Scientist: The target is a DUF1579 family protein from Burkholderiales, possibly just one domain of it: MMEANAAKFEKPGTEHRALDIFEGKWITHGTIHAVGGEKAAEMHAVDQYEWLPGGFFMVHHVDARMDGVPAQSIEVIGYDAGRGCYVTRSYDDKGSSAEFTARLEGDNWEIDGEPMRFRGAFKDNAATLSGTWEQLGDGGKWTPWIDIELRKVT

The starting minibinder is: KKLSKEQLKALKEARKAFFAFLRAYRKAKKNADPDDPEDQEELEALASQLLDPMSDMFADAIKSLQ

In silico complex, binder last:
């Protein structure tokens, strides 16, 4: 078949423009919850969100340190009208990739996946995003893994 | 959706491995001579191992274990 028909947006819509809340530079602090009597780990990051030209995809750059150990990744956020949700795709400096779905409902930012999910909210007139990455654990219960707070520095 | 027993075990093992490497890294860093290249090479190796379980917990690969 010489032609392919793919549904795509003619121009960015309301769901794309809603990602404007992320755009900019954020300073992030986090705590990685200990298990088995271990000490908690600290995470610090610079998170930068910028539009890919065209306004359909937000690109998120992560420059993190976990107890001083550097970790870097990128995440691309787009909107899937057929599923009615955002889709994120990420790639890290260990060669791993991941796909999640997400929803932005009011001030709540929720990322869904297995075995990890994120539950967070914007506050302080969108100057702060706070939330928790949760990990599926014993008995099918979600348990905290990483608490984070991003503060916008513009 | 619920995880298989194998997926849940793999997740628990990754979480334990992260903290095991963290413990080893913290100990090695405490004992390292900042001017000794062999000590710094060991720290880099431990730091690299530390992040593998973290990466795995988020990666599509752990989701696909059967």
């Amino acid at each position: 078949m010489m032609e392919a028909n793919a549904a795509k947006f003619e121009k960015p819509g309301t769901e794309h423009r809603a990602l404007d809340i992320f755009e900019g530079k954020w300073i992030t602090h986090g705590t990685i919850h200990a298990v088995g009597g271990e000490k908690a780990a600290e995470m610090h990051a610079v998170d930068q969100y910028e539009w890919l030209p065209g306004g359909f995809f937000m690109v998120h750059h992560v420059d993190a340190r976990m107890d001083g150990v550097p970790a870097q990744s990128i995440e691309v956020i787009g909107y899937d009208a057929g599923r009615g949700c955002y889709v994120t795709r990420s790639y890290d400096d260990k060669g791993s990739s991941a796909e999640f779905t997400a929803r932005l409902e009011g001030d709540n930012w929720e990322i869904d996946g297995e075995p990890m999910r994120f539950r967070g909210a914007f506050k302080d007139n969108a100057a702060t995003l706070s939330g928790t990455w949760e990990q599926l654990g014993d008995g099918g219960k979600w348990t905290p893994w990483i608490d984070i707070e991003l503060r916008k520095v513009t | 959706k619920k995880l298989s027993k194998e997926q849940l075990k793999a997740l628990k093992e990754a979480r334990k491995a992260f903290f095991a490497f963290l413990r080893a890294y913290r100990k090695a860093k405490k004992n390292a001579d900042p001017d000794d290249p062999e000590d710094q090479e060991e720290l880099e190796a431990l730091a690299s191992q530390l992040l593998d379980p973290m990466s795995d917990m988020f990666a599509d690969a752990i989701k696909s274990l059967q």

Colleague: Every structure we discuss, and every gain, loss or tie, is computed rather than measured.

Scientist: The first round is Tyr25Gln, in the binder's first helix, where the tyrosine rests against target Val69. Would that make the binder better?

Colleague: Probably not; it looks far worse. No reliable bound arrangement emerges. Glutamine may be a poor substitute for a broad ring over that hydrophobic valine, and the starting design remains the parent.

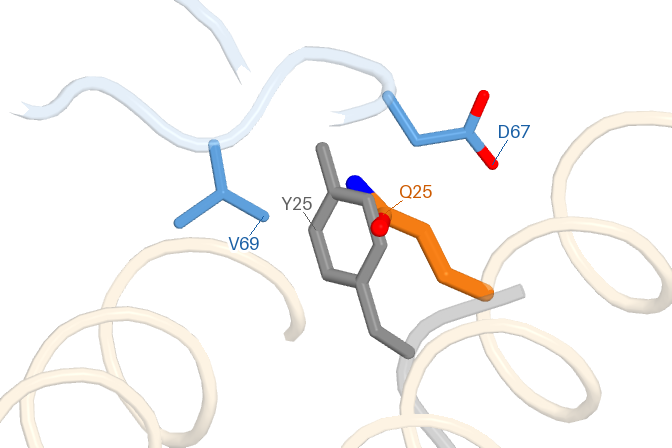
Tyr25Gln near target Asp67 and Val69, with the old side chain gray, the new one orange and target residues blue. Each close-up shows one of several predicted models, with close polar atoms joined by dashes; a bond that most other predictions lack is treated as absent in the text.

Scientist: In the second helix, Ala59 grazes target Ser96 and Ser97, while Leu65 has no lasting contact. What does Ala59Ser+Leu65Asn do to the interaction?

Colleague: It is predicted to tighten it, so this becomes the parent. Ser59 also brushes target Ala98, and Asn65 still holds nothing steadily. Polar side chains may suit these lightly engaged positions, but the contacts don't explain the gain.

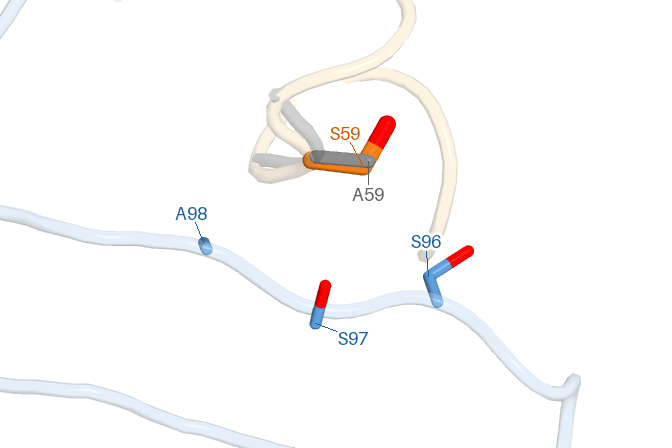
Ala59Ser beside target Ser96, Ser97 and Ala98.

Scientist: Phe18, in the first helix, sits against target Ile32, Met66 and Trp145. Would you keep Phe18Asn or drop it?

Colleague: Drop it; predicted binding suffers badly. The binder finds no dependable placement, probably because a small polar amide cannot fill the greasy space among those residues.

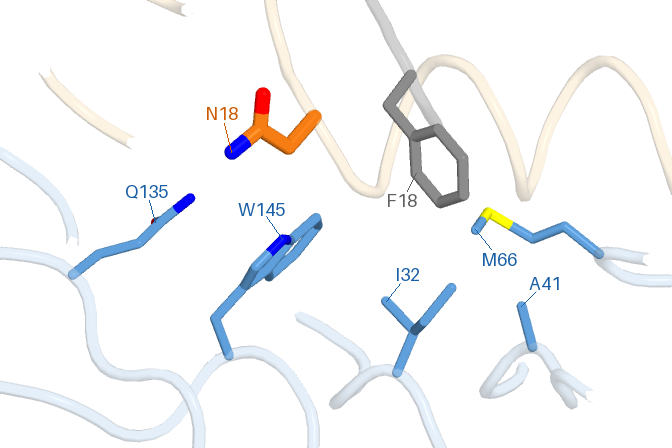
Phe18Asn, overlaid on the parent's pose, with target Ile32, Met66 and Trp145.

Scientist: Leu51, in the second helix, touches target Val69, Ala71 and Lys94. Would Leu51Phe be an improvement?

Colleague: Probably, yes, and it becomes the parent. The ring keeps target Val69 and Ala71, leaves Lys94, and reaches Met43 and Pro70, so the longer reach may help. Elsewhere, binder Arg15 gains a hydrogen bond to target Thr143, while binder Arg26 loses its bonds to the backbone of target Lys39 and Ala40.

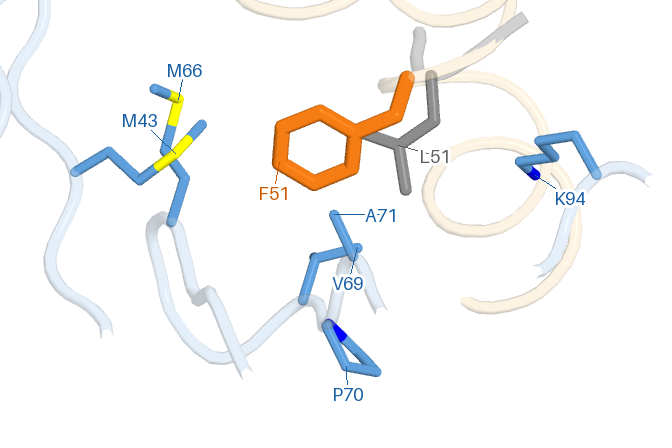
Leu51Phe among target Met43, Val69, Pro70, Ala71 and Lys94.

Scientist: The backbone of binder Ser48 hydrogen-bonds to target Lys94. How does Ser48Asp affect the interaction?

Colleague: Nothing notable happens; the modelled interaction holds, and the parent stays. Asp48 makes the same backbone bond, which presumably depends little on the side chain. Its negative charge forms no salt bridge with the lysine.

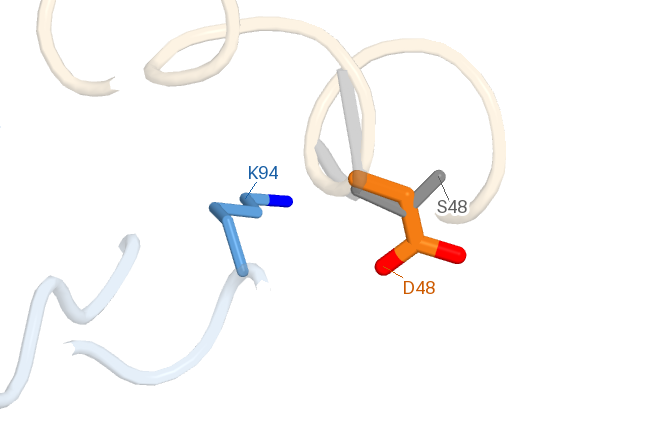
Ser48Asp next to target Lys94.

Scientist: Take Ala45Ser+Phe58Thr+Ser64Asp, all in the second helix. Only Phe58 has steady partners, target Met116 and Trp133. Keep or drop?

Colleague: Drop it; binding is expected to fall sharply. No convincing complex forms. Losing the ring's packing could matter in this parent, but the effect can't be separated from the other changes.

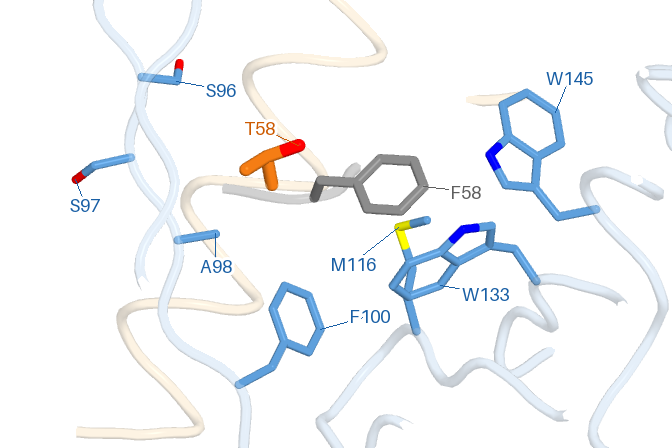
Phe58Thr with target Phe100, Met116 and Trp133.

Scientist: Binder Leu11 touches target Pro115, binder Met54 meets target Trp145 and Ile146, and Phe58 sits as before. Would Leu11Tyr+Met54Trp+Phe58Tyr help?

Colleague: Probably not; it looks much worse, with no trustworthy pose. Each change adds bulk at an occupied spot, so crowding is plausible, though none can be singled out.

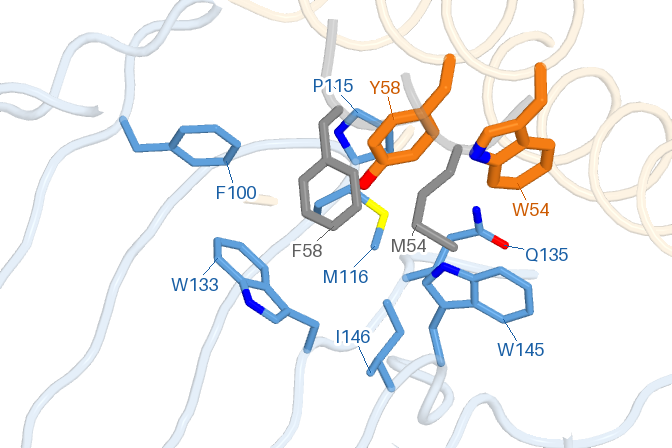
Phe58Tyr and Met54Trp, overlaid on the parent's pose, near target Met116, Trp133, Trp145 and Ile146.

Scientist: What does Phe58Thr+Ile62Asn do? Phe58 lies against target Met116 and Trp133, and Ile62 against target Pro115.

Colleague: It greatly loosens the predicted interaction, leaving the binder's position uncertain. Both changes replace hydrophobic side chains with polar ones, which may undermine this end of the second helix.

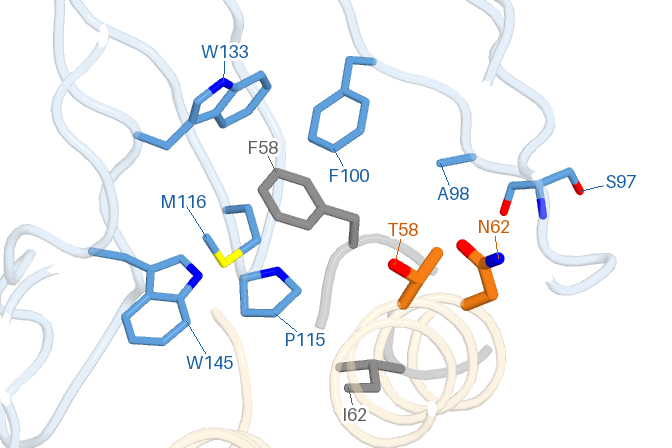
Phe58Thr and Ile62Asn, overlaid on the parent's pose, near target Pro115, Met116 and Trp133.

Scientist: Back to Phe18 and its target neighbors Ile32, Met66 and Trp145. Would you keep Phe18His?

Colleague: I'd drop it; computed binding suffers heavily, and no credible pose appears. Histidine is aromatic, but smaller and more polar. Together with the asparagine result, that suggests the site needs hydrophobic bulk, and a ring alone isn't enough.

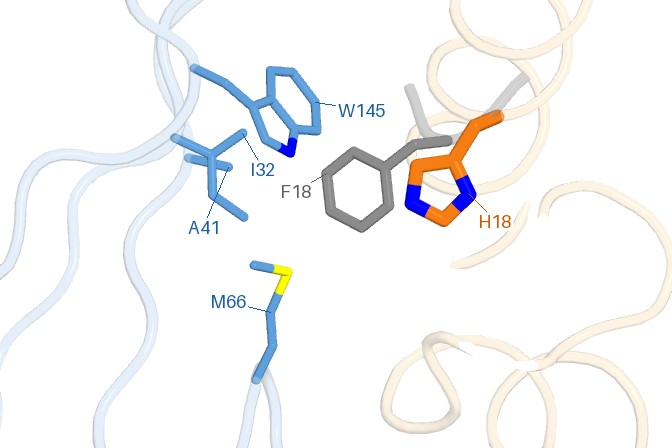
Phe18His, overlaid on the parent's pose, with target Ile32, Met66 and Trp145.

Scientist: Would Ser48Asn+Pro53Ala+Met54Phe make a better binder? Ser48 bonds through its backbone to target Lys94, Pro53 has no steady partner, and Met54 touches target Trp145 and Ile146.

Colleague: Probably not; it looks far worse, despite new contacts. Asn48 bonds to and leans on target Lys94, Ala53 stays free, and Phe54 adds target Ile32 and Met66. However, binder Arg15 loses its hydrogen bonds to target Thr143 and the Pro144 backbone. A rigid ring replacing flexible methionine may displace its neighbors, though it isn't tested alone.

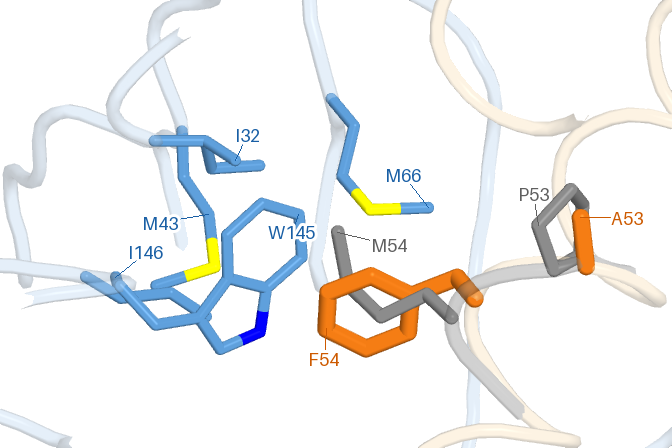
Met54Phe and Pro53Ala, with target Ile32, Met66, Trp145 and Ile146.

Scientist: Now Leu8Ala+Arg15Lys+Asp60Glu. Leu8 skims target Leu136 and Gly137. Arg15 lies against target Val35, Gln135 and Trp145, bonding to Thr143 and the Pro144 backbone. Asp60 touches target Ala98 and bonds to the backbone of Ser97 and Glu99. What happens to the interaction?

Colleague: It loosens drastically in the prediction, with no settled pose. Lysine keeps the charge but lacks arginine's flat, branched hydrogen-bonding tip. That makes it a suspect, although the other changes could contribute.

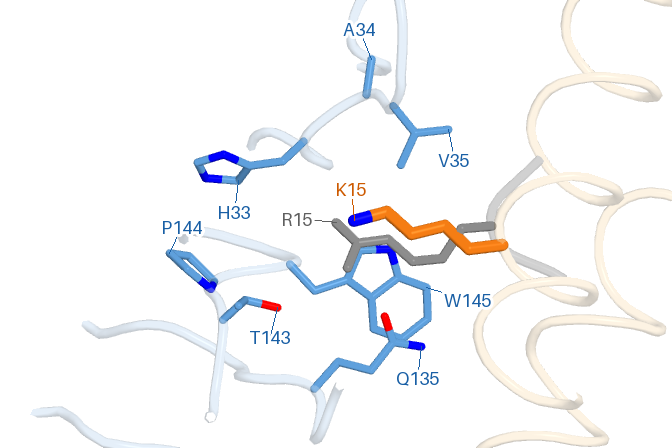
Arg15Lys among target Val35, Gln135, Thr143, Pro144 and Trp145.

Scientist: Keep or drop Phe58Tyr+Lys63Pro? Phe58 contacts target Met116 and Trp133, while Lys63 touches target Glu114 and bonds to the Glu99 backbone.

Colleague: Drop it; modelled binding is far weaker, and the placement is unreliable. Proline could disrupt the helix while removing the lysine's bond, or tyrosine's hydroxyl could fit poorly among nonpolar neighbors.

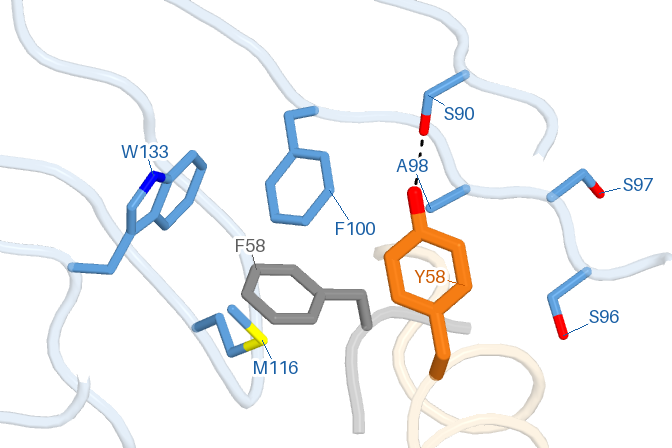
Phe58Tyr near target Phe100, Met116 and Trp133.

Scientist: Ala24, in the first helix, has no stable contact, and Asp60 runs along target Ser97, Ala98 and Glu99. Would Ala24Glu+Asp60Ile improve things?

Colleague: Probably not; this pair looks much worse. Glu24 finds no partner, and Ile60 gives up that stretch for target Pro115. Binder Arg15 trades its bond to target Thr143 for one to the His33 backbone, and binder Phe18 leaves target Met66. The interface seems to shift, but which change does the harm is unclear.

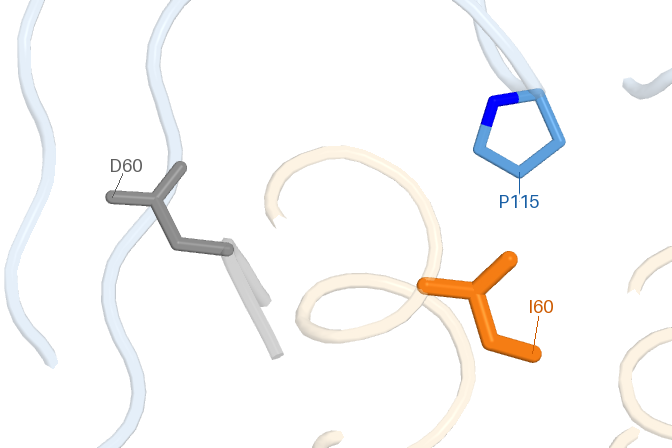
Asp60Ile beside target Pro115, with the parent overlaid on the variant's pose.

Scientist: In the first helix, Leu11 touches target Pro115, and Arg23 forms a salt bridge with target Glu38. What does Leu11Ile+Arg23Phe do?

Colleague: It should loosen the interaction severely, as no well-defined complex is predicted. Phenylalanine cannot pair with the glutamate's charge, and isoleucine, branching close to the backbone, may pack differently. Either could be responsible.

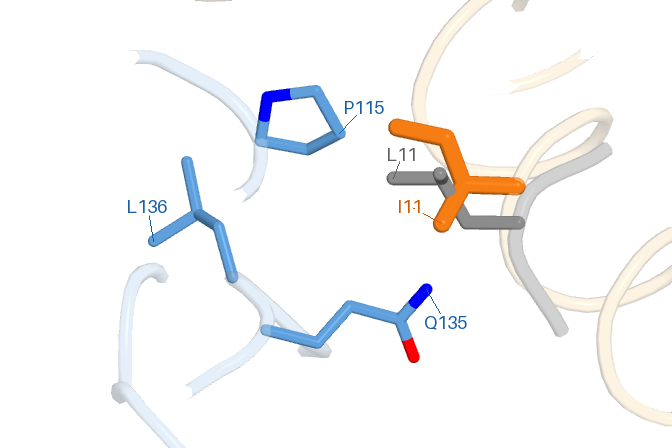
Leu11Ile near target Pro115, Gln135 and Leu136.

Scientist: Leu8 brushes target Leu136 and Gly137, Leu22 meets target Met66, and Lys63 engages target Glu99 and Glu114. Would you keep Leu8Ile+Leu22Phe+Lys63Arg?

Colleague: No; expected binding drops steeply, without a dependable pose. The changes look conservative, but a ring at position 22 might crowd the methionine. That is only a guess when three change together.

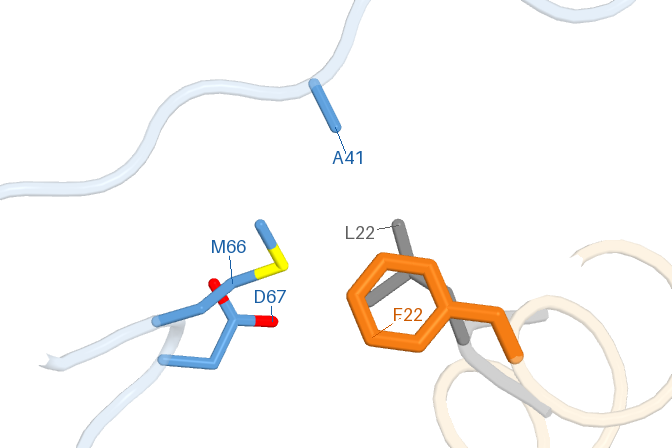
Leu22Phe, overlaid on the parent's pose, near target Ala41, Met66 and Asp67.

Scientist: Would Ile62Asn alone make the binder better? The isoleucine rests on target Pro115.

Colleague: Probably not; it looks far worse, with no convincing placement. The position seems to need a hydrophobic side chain. This change could also account for the earlier loss with Phe58Thr+Ile62Asn by itself.

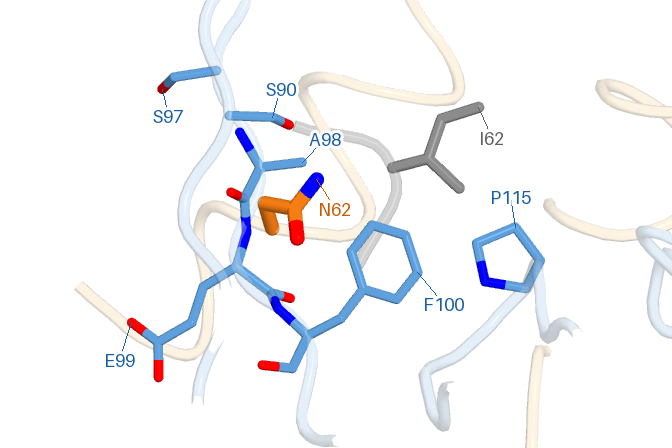
Ile62Asn, overlaid on the parent's pose, near target Ser97, Ala98 and Pro115.

Scientist: What does Leu50Val+Phe51Gln+Asp60Ile do to the interaction? Leu50 touches target Val69, Phe51 covers target Met43, Val69, Pro70 and Ala71, and Asp60 follows target Ser97 through Glu99.

Colleague: It tightens it in the prediction, giving a new parent. Val50 stays on target Val69. Gln51 touches target Val69 and Lys94 and hydrogen-bonds to the Pro70 backbone, so it may combine reach with a useful polar tip. Ile60 settles on target Pro115, and binder Arg15 again swaps target Thr143 for the His33 backbone. No single change earns the credit, but Asp60Ile was also in a losing pair, so its company evidently matters.

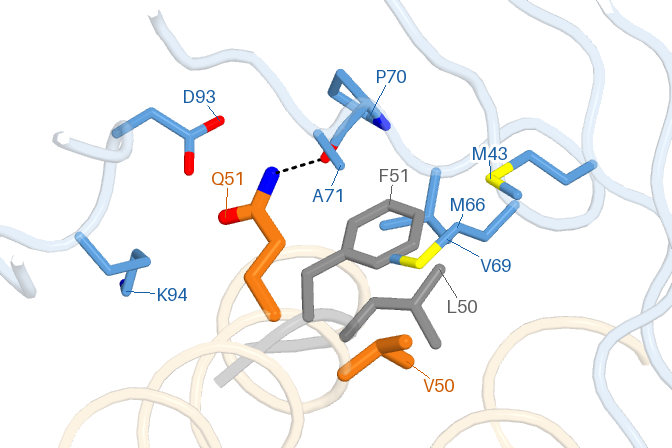
Phe51Gln and Leu50Val with target Val69, Pro70 and Lys94.

Scientist: In this parent, Phe58 contacts target Phe100 and Met116, and Ser64 touches target Glu114. Keep or drop Phe58Thr+Ser64Asp?

Colleague: Either way; predicted binding doesn't really shift, so the parent stays. Thr58 retains only target Phe100, Asp64 has no steady partner, and binder Leu3 picks up target Glu114. Both changes were in a far worse variant with Ala45Ser. Perhaps that change was at fault, or perhaps Ile60's packing now makes the ring less necessary.

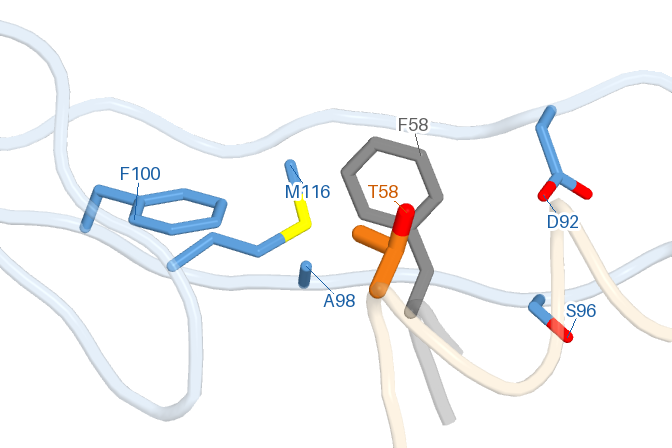
Phe58Thr near target Phe100 and Met116.

Scientist: Which design is best overall?

Colleague: The current parent, which has a confidently modelled interface and is predicted to be far better than the start. It carries Leu50Val+Leu51Gln+Ala59Ser+Asp60Ile+Leu65Asn: KKLSKEQLKALKEARKAFFAFLRAYRKAKKNADPDDPEDQEELEALASQVQDPMSDMFSIAIKSNQ

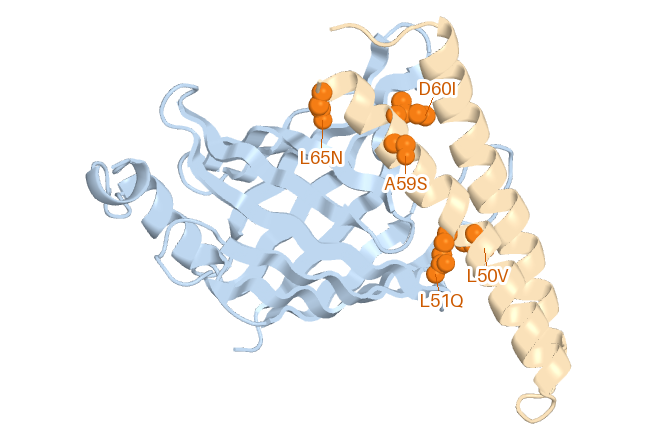
The final complex, with the target pale blue, the binder pale orange and side chains that differ from the start as orange spheres.

Scientist: So what does this target want from a binder?

Colleague: The predictions favor hydrophobic packing bordered by polar contacts. The firmest evidence, from single changes, supports phenylalanine at binder position 18 against target Ile32 and Met66, tyrosine at 25 over target Val69, and isoleucine at 62, which ends up against target Ser97 and Ala98. The best design also keeps Met54 on target Met66 and Trp145, and places Leu11 and Ile60 on target Pro115.

Around that packing, it uses Arg15 to bond with target Gln135 and nearby backbone, and has salt bridges from binder Lys12, Arg23, Arg26 and Asp52 to target Asp138, Glu38, Asp67 and Lys94, respectively. None of those is tested alone. Position 51 appears to reward reaching target Pro70, whether with phenylalanine or, alongside other changes, glutamine. Position 48 accepts serine or aspartate, and position 58 tolerates threonine in one setting.

The predictions argue against smaller polar replacements at 18, 25 and 62 and, less certainly, against bulky rings at 22 and 54 or proline at 63. Extra contacts alone are no assurance of a better design.